# Designing a helical minibinder against a DUF2442 protein

The site on this bacterial DUF2442 domain-containing protein posed a mixed chemical problem. Acidic side chains lined its strands and neighbouring loops, while aromatic and aliphatic groups lay along its helices and toward its C-terminal tail. Covering nonpolar surface is generally favorable, but taking water away from a carboxylate is costly unless a polar partner replaces it. A small helical binder had to deal with both kinds of surface at once.

Target sequence: MPRPIQVKPLENYRIWVKFSDGVEGTIDLSYLVGHGVFALWNDYQEFQKVRIGSSGEIAWSEDIDICPDAIYLKITGQKPEDLFPRLRELSVQHA

Starting binder, 88 residues: SEEEIYEKLKEKGKEIMGKQLPDGAEIVEKVFEFVYKHLNPKDFFDLLRKASVILHATLVKKGISEIEADILSILFYKKLRKLLEKLQ

Predicted starting complex, target first:
Amino acid sequence: MPRPIQVKPLENYRIWVKFSDGVEGTIDLSYLVGHGVFALWNDYQEFQKVRIGSSGEIAWSEDIDICPDAIYLKITGQKPEDLFPRLRELSVQHA
Amino acid sequence: SEEEIYEKLKEKGKEIMGKQLPDGAEIVEKVFEFVYKHLNPKDFFDLLRKASVILHATLVKKGISEIEADILSILFYKKLRKLLEKLQ
């Protein structure tokens, strides 16, 4: 799986992310604002702190981080089956 | 050992999701076994990333909204990643 190599906060609860395979894009995270730990983003300066964590996570705080593979799928519009071809084989056999 | 780490991560994931959904522990058990057996994770961090993605897809297929599936898979990933960092 490609890894995030750069992230920048944008206005309106968007972030820009670039991955090691050259994929890059903007993601709107506004739908999360106010839900549980994401209430921290009510202070926009906290949203602006987004960084790539030591384990490759896309992180804002100790309490907020997002799996980079989830971000990759959202940017590319791909489904899990596109990342993991074996999912197609096994879901047919196990469905 | 690797087997101990795997079991600790799986049991923690079952605990987390079992508190959120009636069948959450069963879902996590199947997700971990599927990822470990069939998706060939490179390391435990890769295991957690794959498990988070498969968990989200499973929740949506069971009729959970995209937003709620996002929130649950984010919670799952974060808590397990922090546990893994303590175990390393």

All structures and binding outcomes here were computed predictions, and none was measured experimentally. At each step, a script chose mutations and applied them to the running best, initially the starting binder.

## 1. Arg81Val

Arg81, on binder helix 4, lay against target Glu57 and formed salt bridges with target Glu57 and Asp65. The Arg81Val variant was predicted to bind more weakly than the running best and was set aside.

Valine only grazed target Ser55. Binder Lys78 picked up a salt bridge to target Asp65, but this apparently could not replace a long, positive side chain spanning both carboxylates.

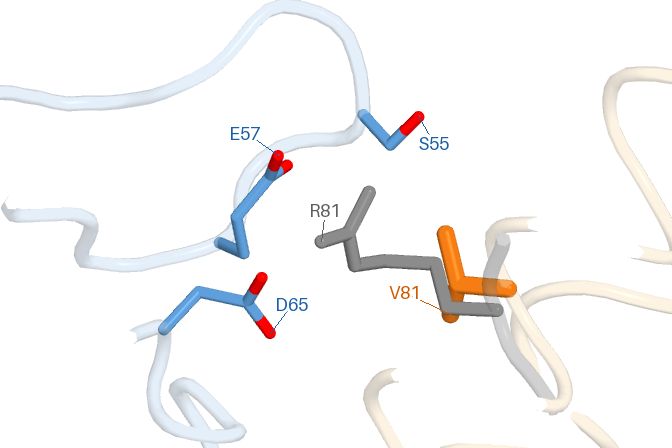
Arg81Val near target Ser55, Glu57 and Asp65, with the old side chain in gray, the new one in orange and target residues in blue. These views use one predicted model apiece and draw its polar contacts as dashes; the text follows the consensus of the predictions, so the two can differ.

## 2. Ile54Val

Ile54, on binder helix 3, rested against target Leu87. Once Ile54Val was in the sequence, predicted affinity was higher, and the variant became the running best.

The valine made only glancing contact with target Phe84 and Leu87. On binder helix 2, Phe34 and His38 settled against target Arg86, with His38 gaining a hydrogen bond there and leaving target Leu90. Trimming one carbon may have let the neighbouring helix sit more comfortably.

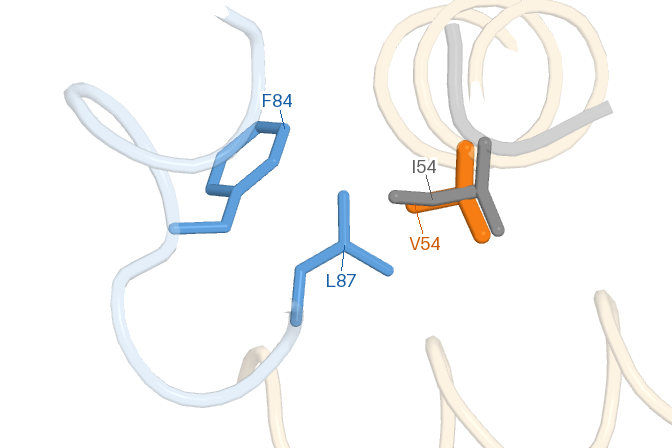
Ile54Val beside target Phe84 and Leu87.

## 3. Tyr77Leu

Tyr77, on binder helix 4, lay across target Glu57, Ile66 and Cys67. For Tyr77Leu, the computed consequence was that binding worsened, so tyrosine stayed.

Leucine reached only target Cys67, and binder Phe45, Arg49 and Lys78 also lost packing. The broad ring probably covered this surface in a way that helped seat its neighbours.

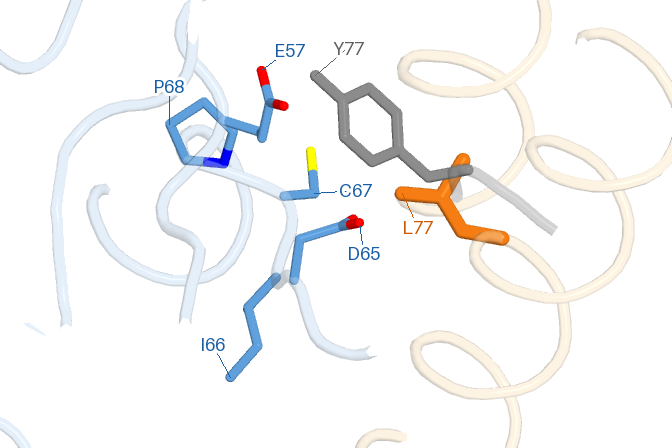
Tyr77Leu with target Glu57, Asp65, Ile66, Cys67 and Pro68.

## 4. Tyr77Ile

The same binder tyrosine, spanning target Glu57, Ile66 and Cys67, was changed to isoleucine. The Tyr77Ile variant was expected to bind far more weakly than the running best and was dropped.

Isoleucine held no lasting contact with the target. Binder Phe45 came away from target Ser55, and binder Arg49 from target Pro68 and Asp69. With its branch close to the backbone, isoleucine presumably reproduced the ring's reach even less well than leucine.

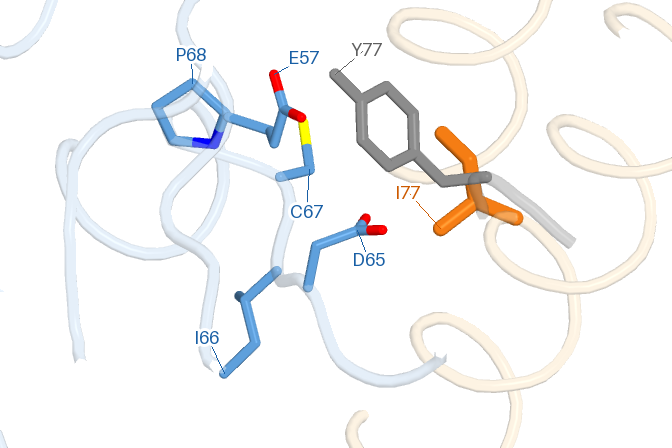
Tyr77Ile with target Glu57, Asp65, Ile66, Cys67 and Pro68.

## 5. His38Tyr

His38, on binder helix 2, leaned on target Arg86 and hydrogen-bonded to it. With His38Tyr in the sequence, modelled affinity was about unchanged, and the running best stood.

Tyrosine kept the packing but not the hydrogen bond. Either that bond was worth little, or the larger ring made up for it.

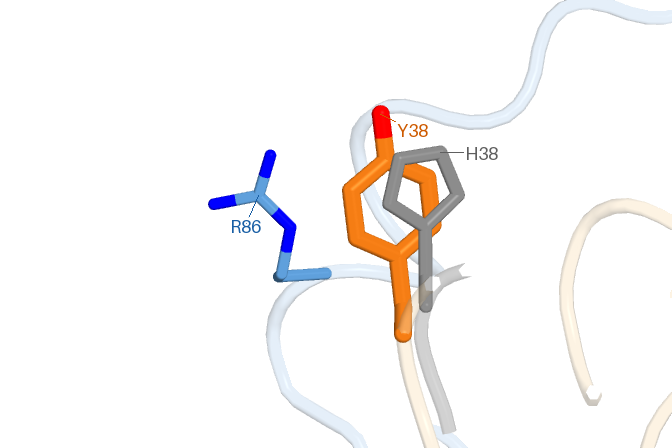
His38Tyr beside target Arg86.

## 6. His38Trp

This step put a bulkier ring in place of binder His38, the packing and hydrogen-bonding partner of target Arg86. The predicted consequence of His38Trp was that binding held roughly level, and histidine was retained.

Tryptophan also lay against the arginine without a hydrogen bond. Its extra surface found no new partner, which may be why it added nothing.

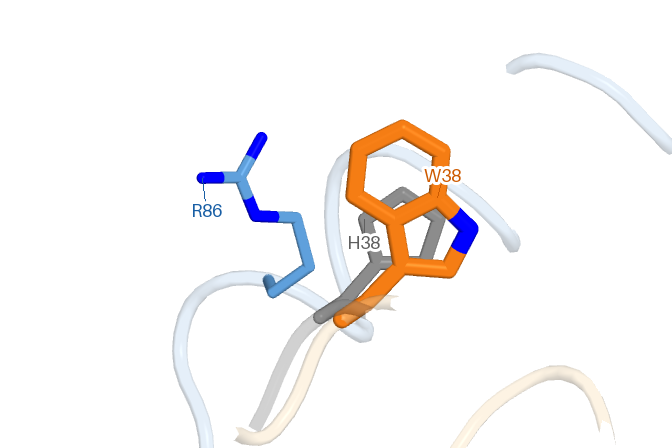
His38Trp beside target Arg86.

## 7. Arg81Val

Arg81Val was repeated, now with Val54 in the binder, where Arg81 still bridged target Glu57 and Asp65. The variant was predicted to show weaker binding than the running best and was not kept.

Valine had no persistent target contact. The same result in both backgrounds suggested that the arginine's reach and charge pairing mattered.

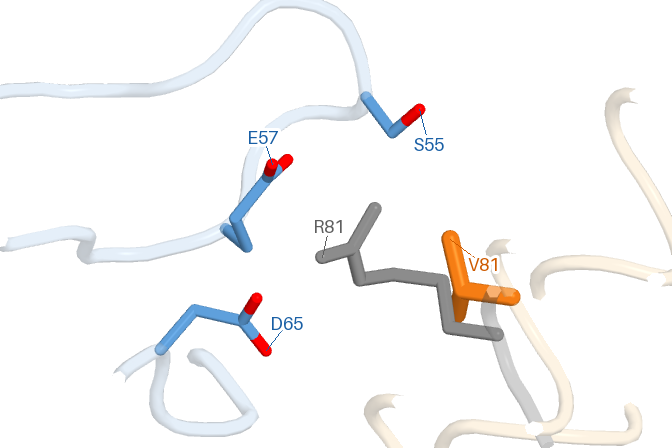
Arg81Val near target Ser55, Glu57 and Asp65.

## 8. His38Asn

Binder His38, still packed and hydrogen-bonded against target Arg86, was exchanged for a small amide. Once His38Asn was in place, computed affinity was essentially the same, and the mutation was not carried forward.

Asparagine preserved both interactions. Since large rings and a small polar group all fared alike, this position appeared tolerant.

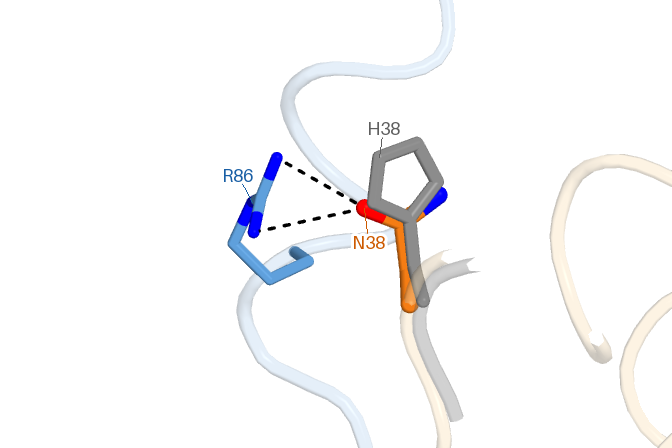
His38Asn beside target Arg86.

## 9. Ile67Val

Ile67, early in binder helix 4, touched target Tyr31. In the prediction for Ile67Val, binding held about steady, leaving the running best unchanged.

Valine stayed against target Tyr31 and also met target His35. Either branched hydrophobic residue seemed adequate here, and the added contact brought no evident benefit.

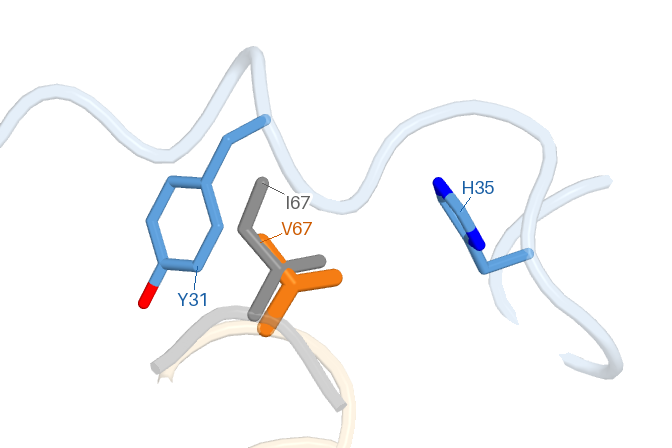
Ile67Val with target Tyr31 and His35.

## 10. Arg49Phe

Arg49, on binder helix 3, stretched along target Cys67, Pro68 and Asp69. The Arg49Phe variant was expected to bind less well than the running best and was discarded.

Phenylalanine touched target Met1, Cys67 and Asp69 but missed Pro68. Elsewhere, binder Lys78 lost its packing on target Asp65, although new contacts formed with target Leu32 and Val92. A flexible cation probably suited this acidic neighbourhood better than a rigid, nonpolar ring.

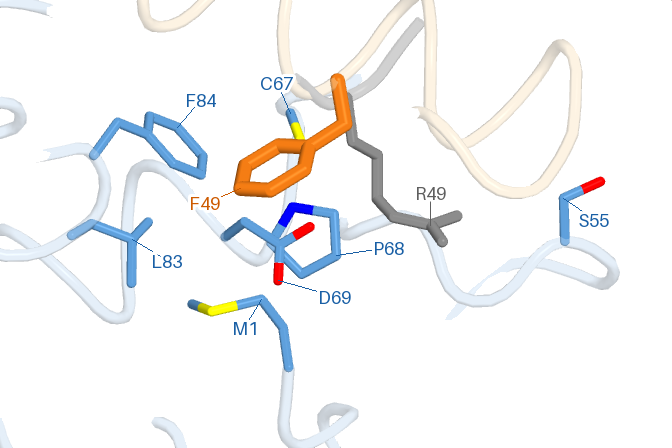
Arg49Phe among target residues including Met1, Cys67, Pro68 and Asp69.

## 11. Leu39Ile

Leu39, on binder helix 2, sat against target Phe84. Once Leu39Ile was in the sequence, predicted affinity was much higher, and this became the running best.

Isoleucine met the same ring, while binder Lys50 gained a salt bridge to target Asp69 and contact with target Met1. Moving the branch point may have adjusted the packing between binder helices 2 and 3, though the contacts at position 39 alone did not explain so large a gain.

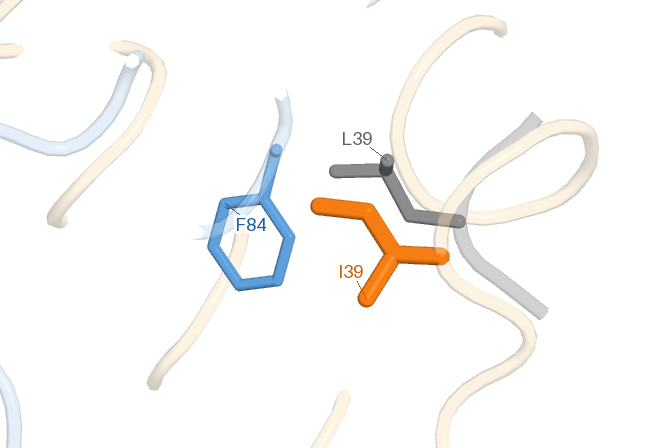
Leu39Ile beside target Phe84.

## 12. Lys78Thr

Lys78, on binder helix 4, lay against target Asp63 and Asp65 and hydrogen-bonded to the Asp63 backbone. The modelled consequence of Lys78Thr was that binding improved, and the mutation joined the running best.

Threonine touched both aspartates and bonded to the backbone of target Asp65 instead. Binder Lys82 gained a salt bridge to target Asp63 and packing on target Glu62, and binder Tyr77 reached target Asp65. Contacts with target Met1 and Ser55 were lost. The short hydroxyl side chain plausibly fitted the strand more snugly while leaving charge pairing to a neighbour.

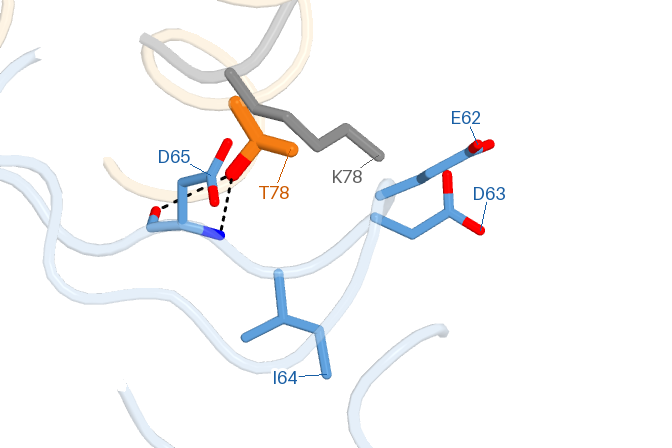
Lys78Thr with target Glu62, Asp63, Ile64 and Asp65.

## 13. Ile74Val + Thr78Lys

On binder helix 4, Ile74 packed against target Phe38 and Ile66, while Thr78 touched target Asp63 and Asp65 and bonded to the latter's backbone. The Ile74Val + Thr78Lys variant was predicted to bind more weakly than the running best, and neither mutation was kept.

Valine retained only target Phe38. Lysine returned to the target Asp63 backbone, and binder Lys82 and Asp70 lost their salt bridges. Undoing step 12 could account for the decline, so the cost of the smaller hydrophobic residue remained uncertain.

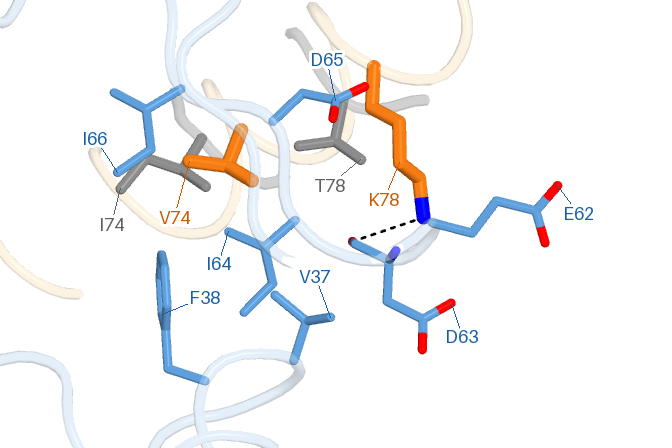
Ile74Val + Thr78Lys among target residues including Phe38, Asp63, Asp65 and Ile66.

## 14. Tyr77Leu

Binder Tyr77 by now covered target Glu57, Asp65, Ile66 and Cys67. With Tyr77Leu in this background, computed affinity was lower, and tyrosine remained.

Leucine again touched only target Cys67. Binder Val53 reached target Ala70 and binder Lys61 paired with target Glu81, but these gains apparently did not offset the missing ring.

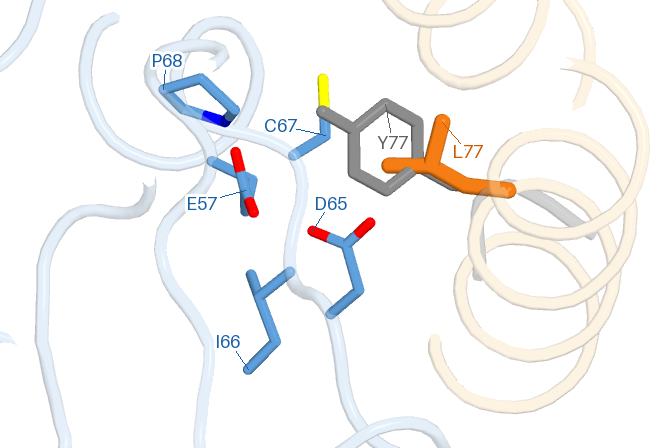
Tyr77Leu with target Glu57, Asp65, Ile66, Cys67 and Pro68.

## 15. His38Tyr + Arg81Trp

Binder His38 was hydrogen-bonded to target Arg86, and binder Arg81 was paired with target Glu57 and Asp65. For His38Tyr + Arg81Trp, the prediction was that binding worsened, and the pair was set aside.

Tyrosine rested on target Arg86 and tryptophan on target Ser55 and Glu57. The arginine's salt bridges vanished, as did the one from binder Lys82 to target Asp63. His38Tyr alone had been neutral in an earlier background, so lost charge at position 81 was the likelier cause, consistent with the valine results.

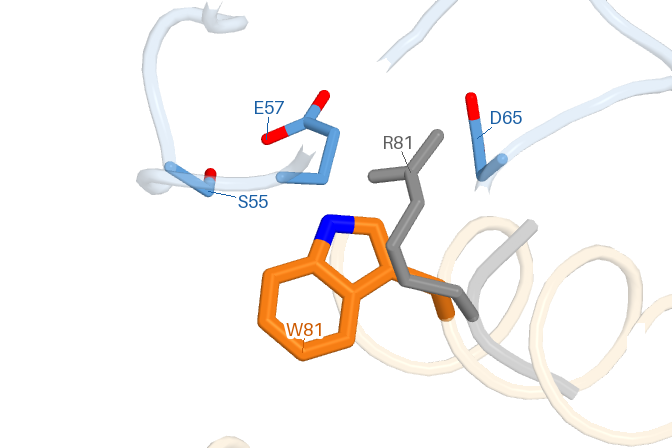
Arg81Trp near target Ser55, Glu57 and Asp65.

## 16. His56Asn + Lys62Tyr

Neither His56 nor Lys62, both on binder helix 3, touched the target consistently. The His56Asn + Lys62Tyr variant was expected to bind more strongly than the running best, and both mutations were carried forward.

Binder Tyr62 lay against Val92 and His94 in the target's tail, while binder Asn56 found no regular partner. Some contacts lapsed, including a salt bridge from binder Arg49 to target Asp69. Packing against the tail was a plausible source of the gain, but an indirect contribution from the asparagine could not be separated from it.

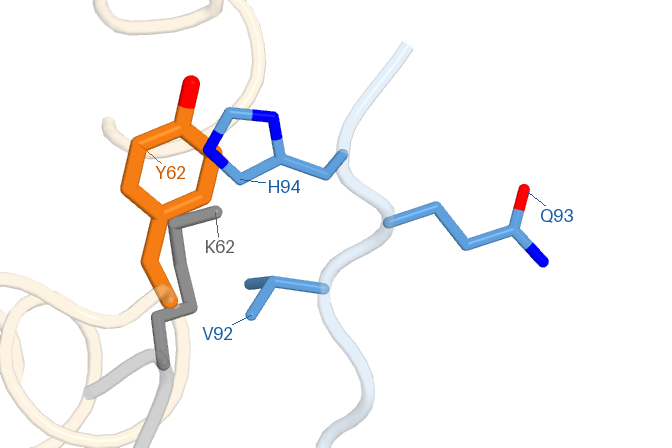
Lys62Tyr with target Val92, Gln93 and His94.

## 17. Asp23Tyr

Asp23, in a binder loop, only brushed target Gln93, His94 and Ala95. Once Asp23Tyr was introduced, predicted affinity was about unchanged, so aspartate stayed.

Tyrosine settled on target His94. Binder Thr58 and Lys61 gained packing on the tail, but Lys61 lost its hydrogen bond to the target Leu90 backbone. These changes may simply have cancelled.

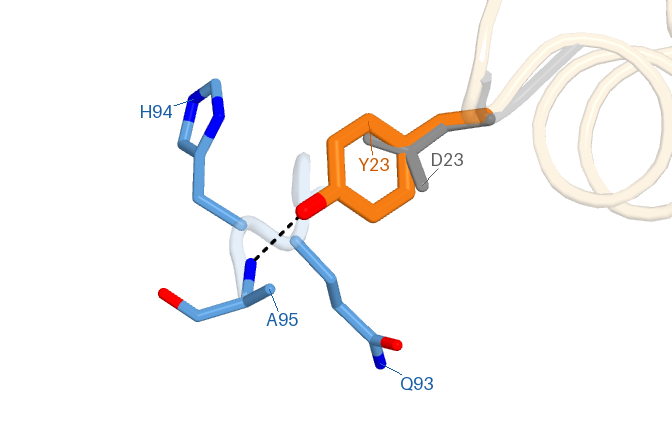
Asp23Tyr with target Gln93, His94 and Ala95.

## 18. Phe34Tyr + Lys50Arg

Phe34, on binder helix 2, nestled against target Phe84, Arg86 and Leu87. Lys50, on binder helix 3, paired with target Asp69 and touched target Phe84. The computed consequence of Phe34Tyr + Lys50Arg was that binding worsened greatly, and both were dropped.

Tyrosine contacted target Phe84, Leu87 and Leu90 and hydrogen-bonded to the target Pro85 backbone. Arginine kept the lysine's partners and added target Met1. Binder positions 34 and 38 both lost packing on target Arg86, hinting that the larger side chains disturbed the fit. The contacts did not readily explain the size of the loss, and neither mutation was tested alone.

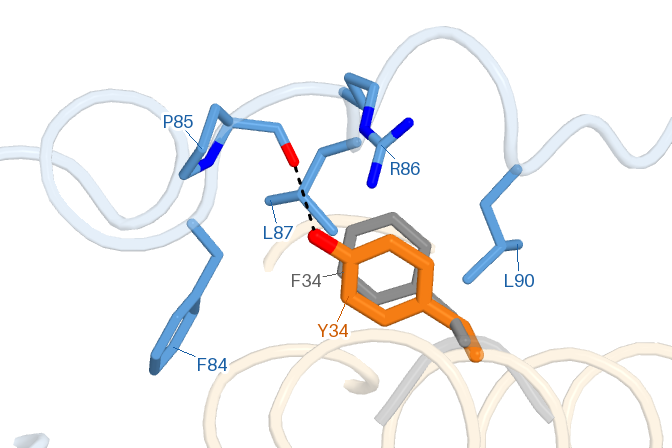
Phe34Tyr with target Phe84, Pro85, Arg86, Leu87 and Leu90.

## 19. Lys61Ile + Asp70Asn

Lys61, on binder helix 3, hydrogen-bonded to the backbone of target Leu87 and Leu90. Asp70, on binder helix 4, hydrogen-bonded to target Tyr31 and formed a salt bridge with target Lys74. The Lys61Ile + Asp70Asn variant was predicted to bind far more weakly than the running best and was not kept.

Isoleucine touched target Ser91 and His94 but could not donate the lysine's hydrogen bonds. Asparagine held on to target Tyr31 without the salt bridge. Binder Lys30 and Tyr62 also lost contacts with the tail. Removing polar anchors in separate regions probably caused the drop, though each mutation's share was unknown.

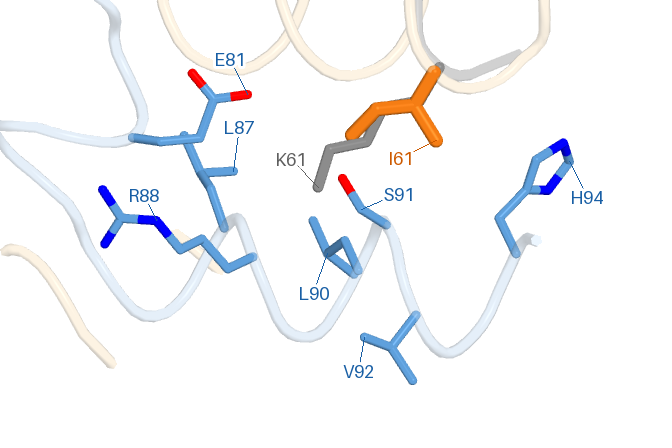
Lys61Ile among target residues including Leu87, Leu90, Ser91 and His94.

## The final design

The overall best was the step 16 design, carrying Leu39Ile + Ile54Val + His56Asn + Lys62Tyr + Lys78Thr. It was predicted to bind far better than the starting binder, and its interface was modelled with confidence.

Final sequence: SEEEIYEKLKEKGKEIMGKQLPDGAEIVEKVFEFVYKHINPKDFFDLLRKASVVLNATLVKYGISEIEADILSILFYTKLRKLLEKLQ

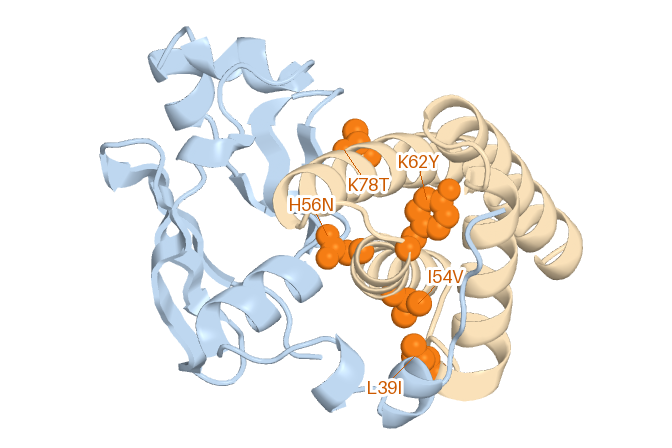
The whole final complex, with the target in pale blue, the binder in pale orange and side chains that differ from the start as orange spheres.

## What this target wants from a binder

Along the target's acidic strands, the predictions favored a broad aromatic ring at binder position 77, a short hydrogen-bonding threonine at 78, and an arginine at 81 reaching target Glu57 and Asp65. Nearby, they preferred arginine to phenylalanine at binder position 49. Earlier on helix 4, binder Ile67, Ile71 and Ile74 covered the patch around target Tyr31, Leu32 and Phe38.

Around target Phe84 and Leu87, the predictions rewarded precise hydrophobic shape, with isoleucine at binder position 39 and the smaller valine at 54. The favored design also had binder Phe34 on this patch, binder Tyr62 against the tail, binder Lys61 bonded to target backbone, and binder Lys50 and Asp70 paired with target Asp69 and Lys74, respectively. Those residues, like binder Asn56, were tested only in paired mutations. Binder positions 23, 38 and 67 tolerated the replacements tried.

The predictions argued against aliphatic residues at binder position 77, nonpolar replacements for the arginines at 49 and 81, enlarging 34 and 50 together, and removing the charges at 61 and 70 together.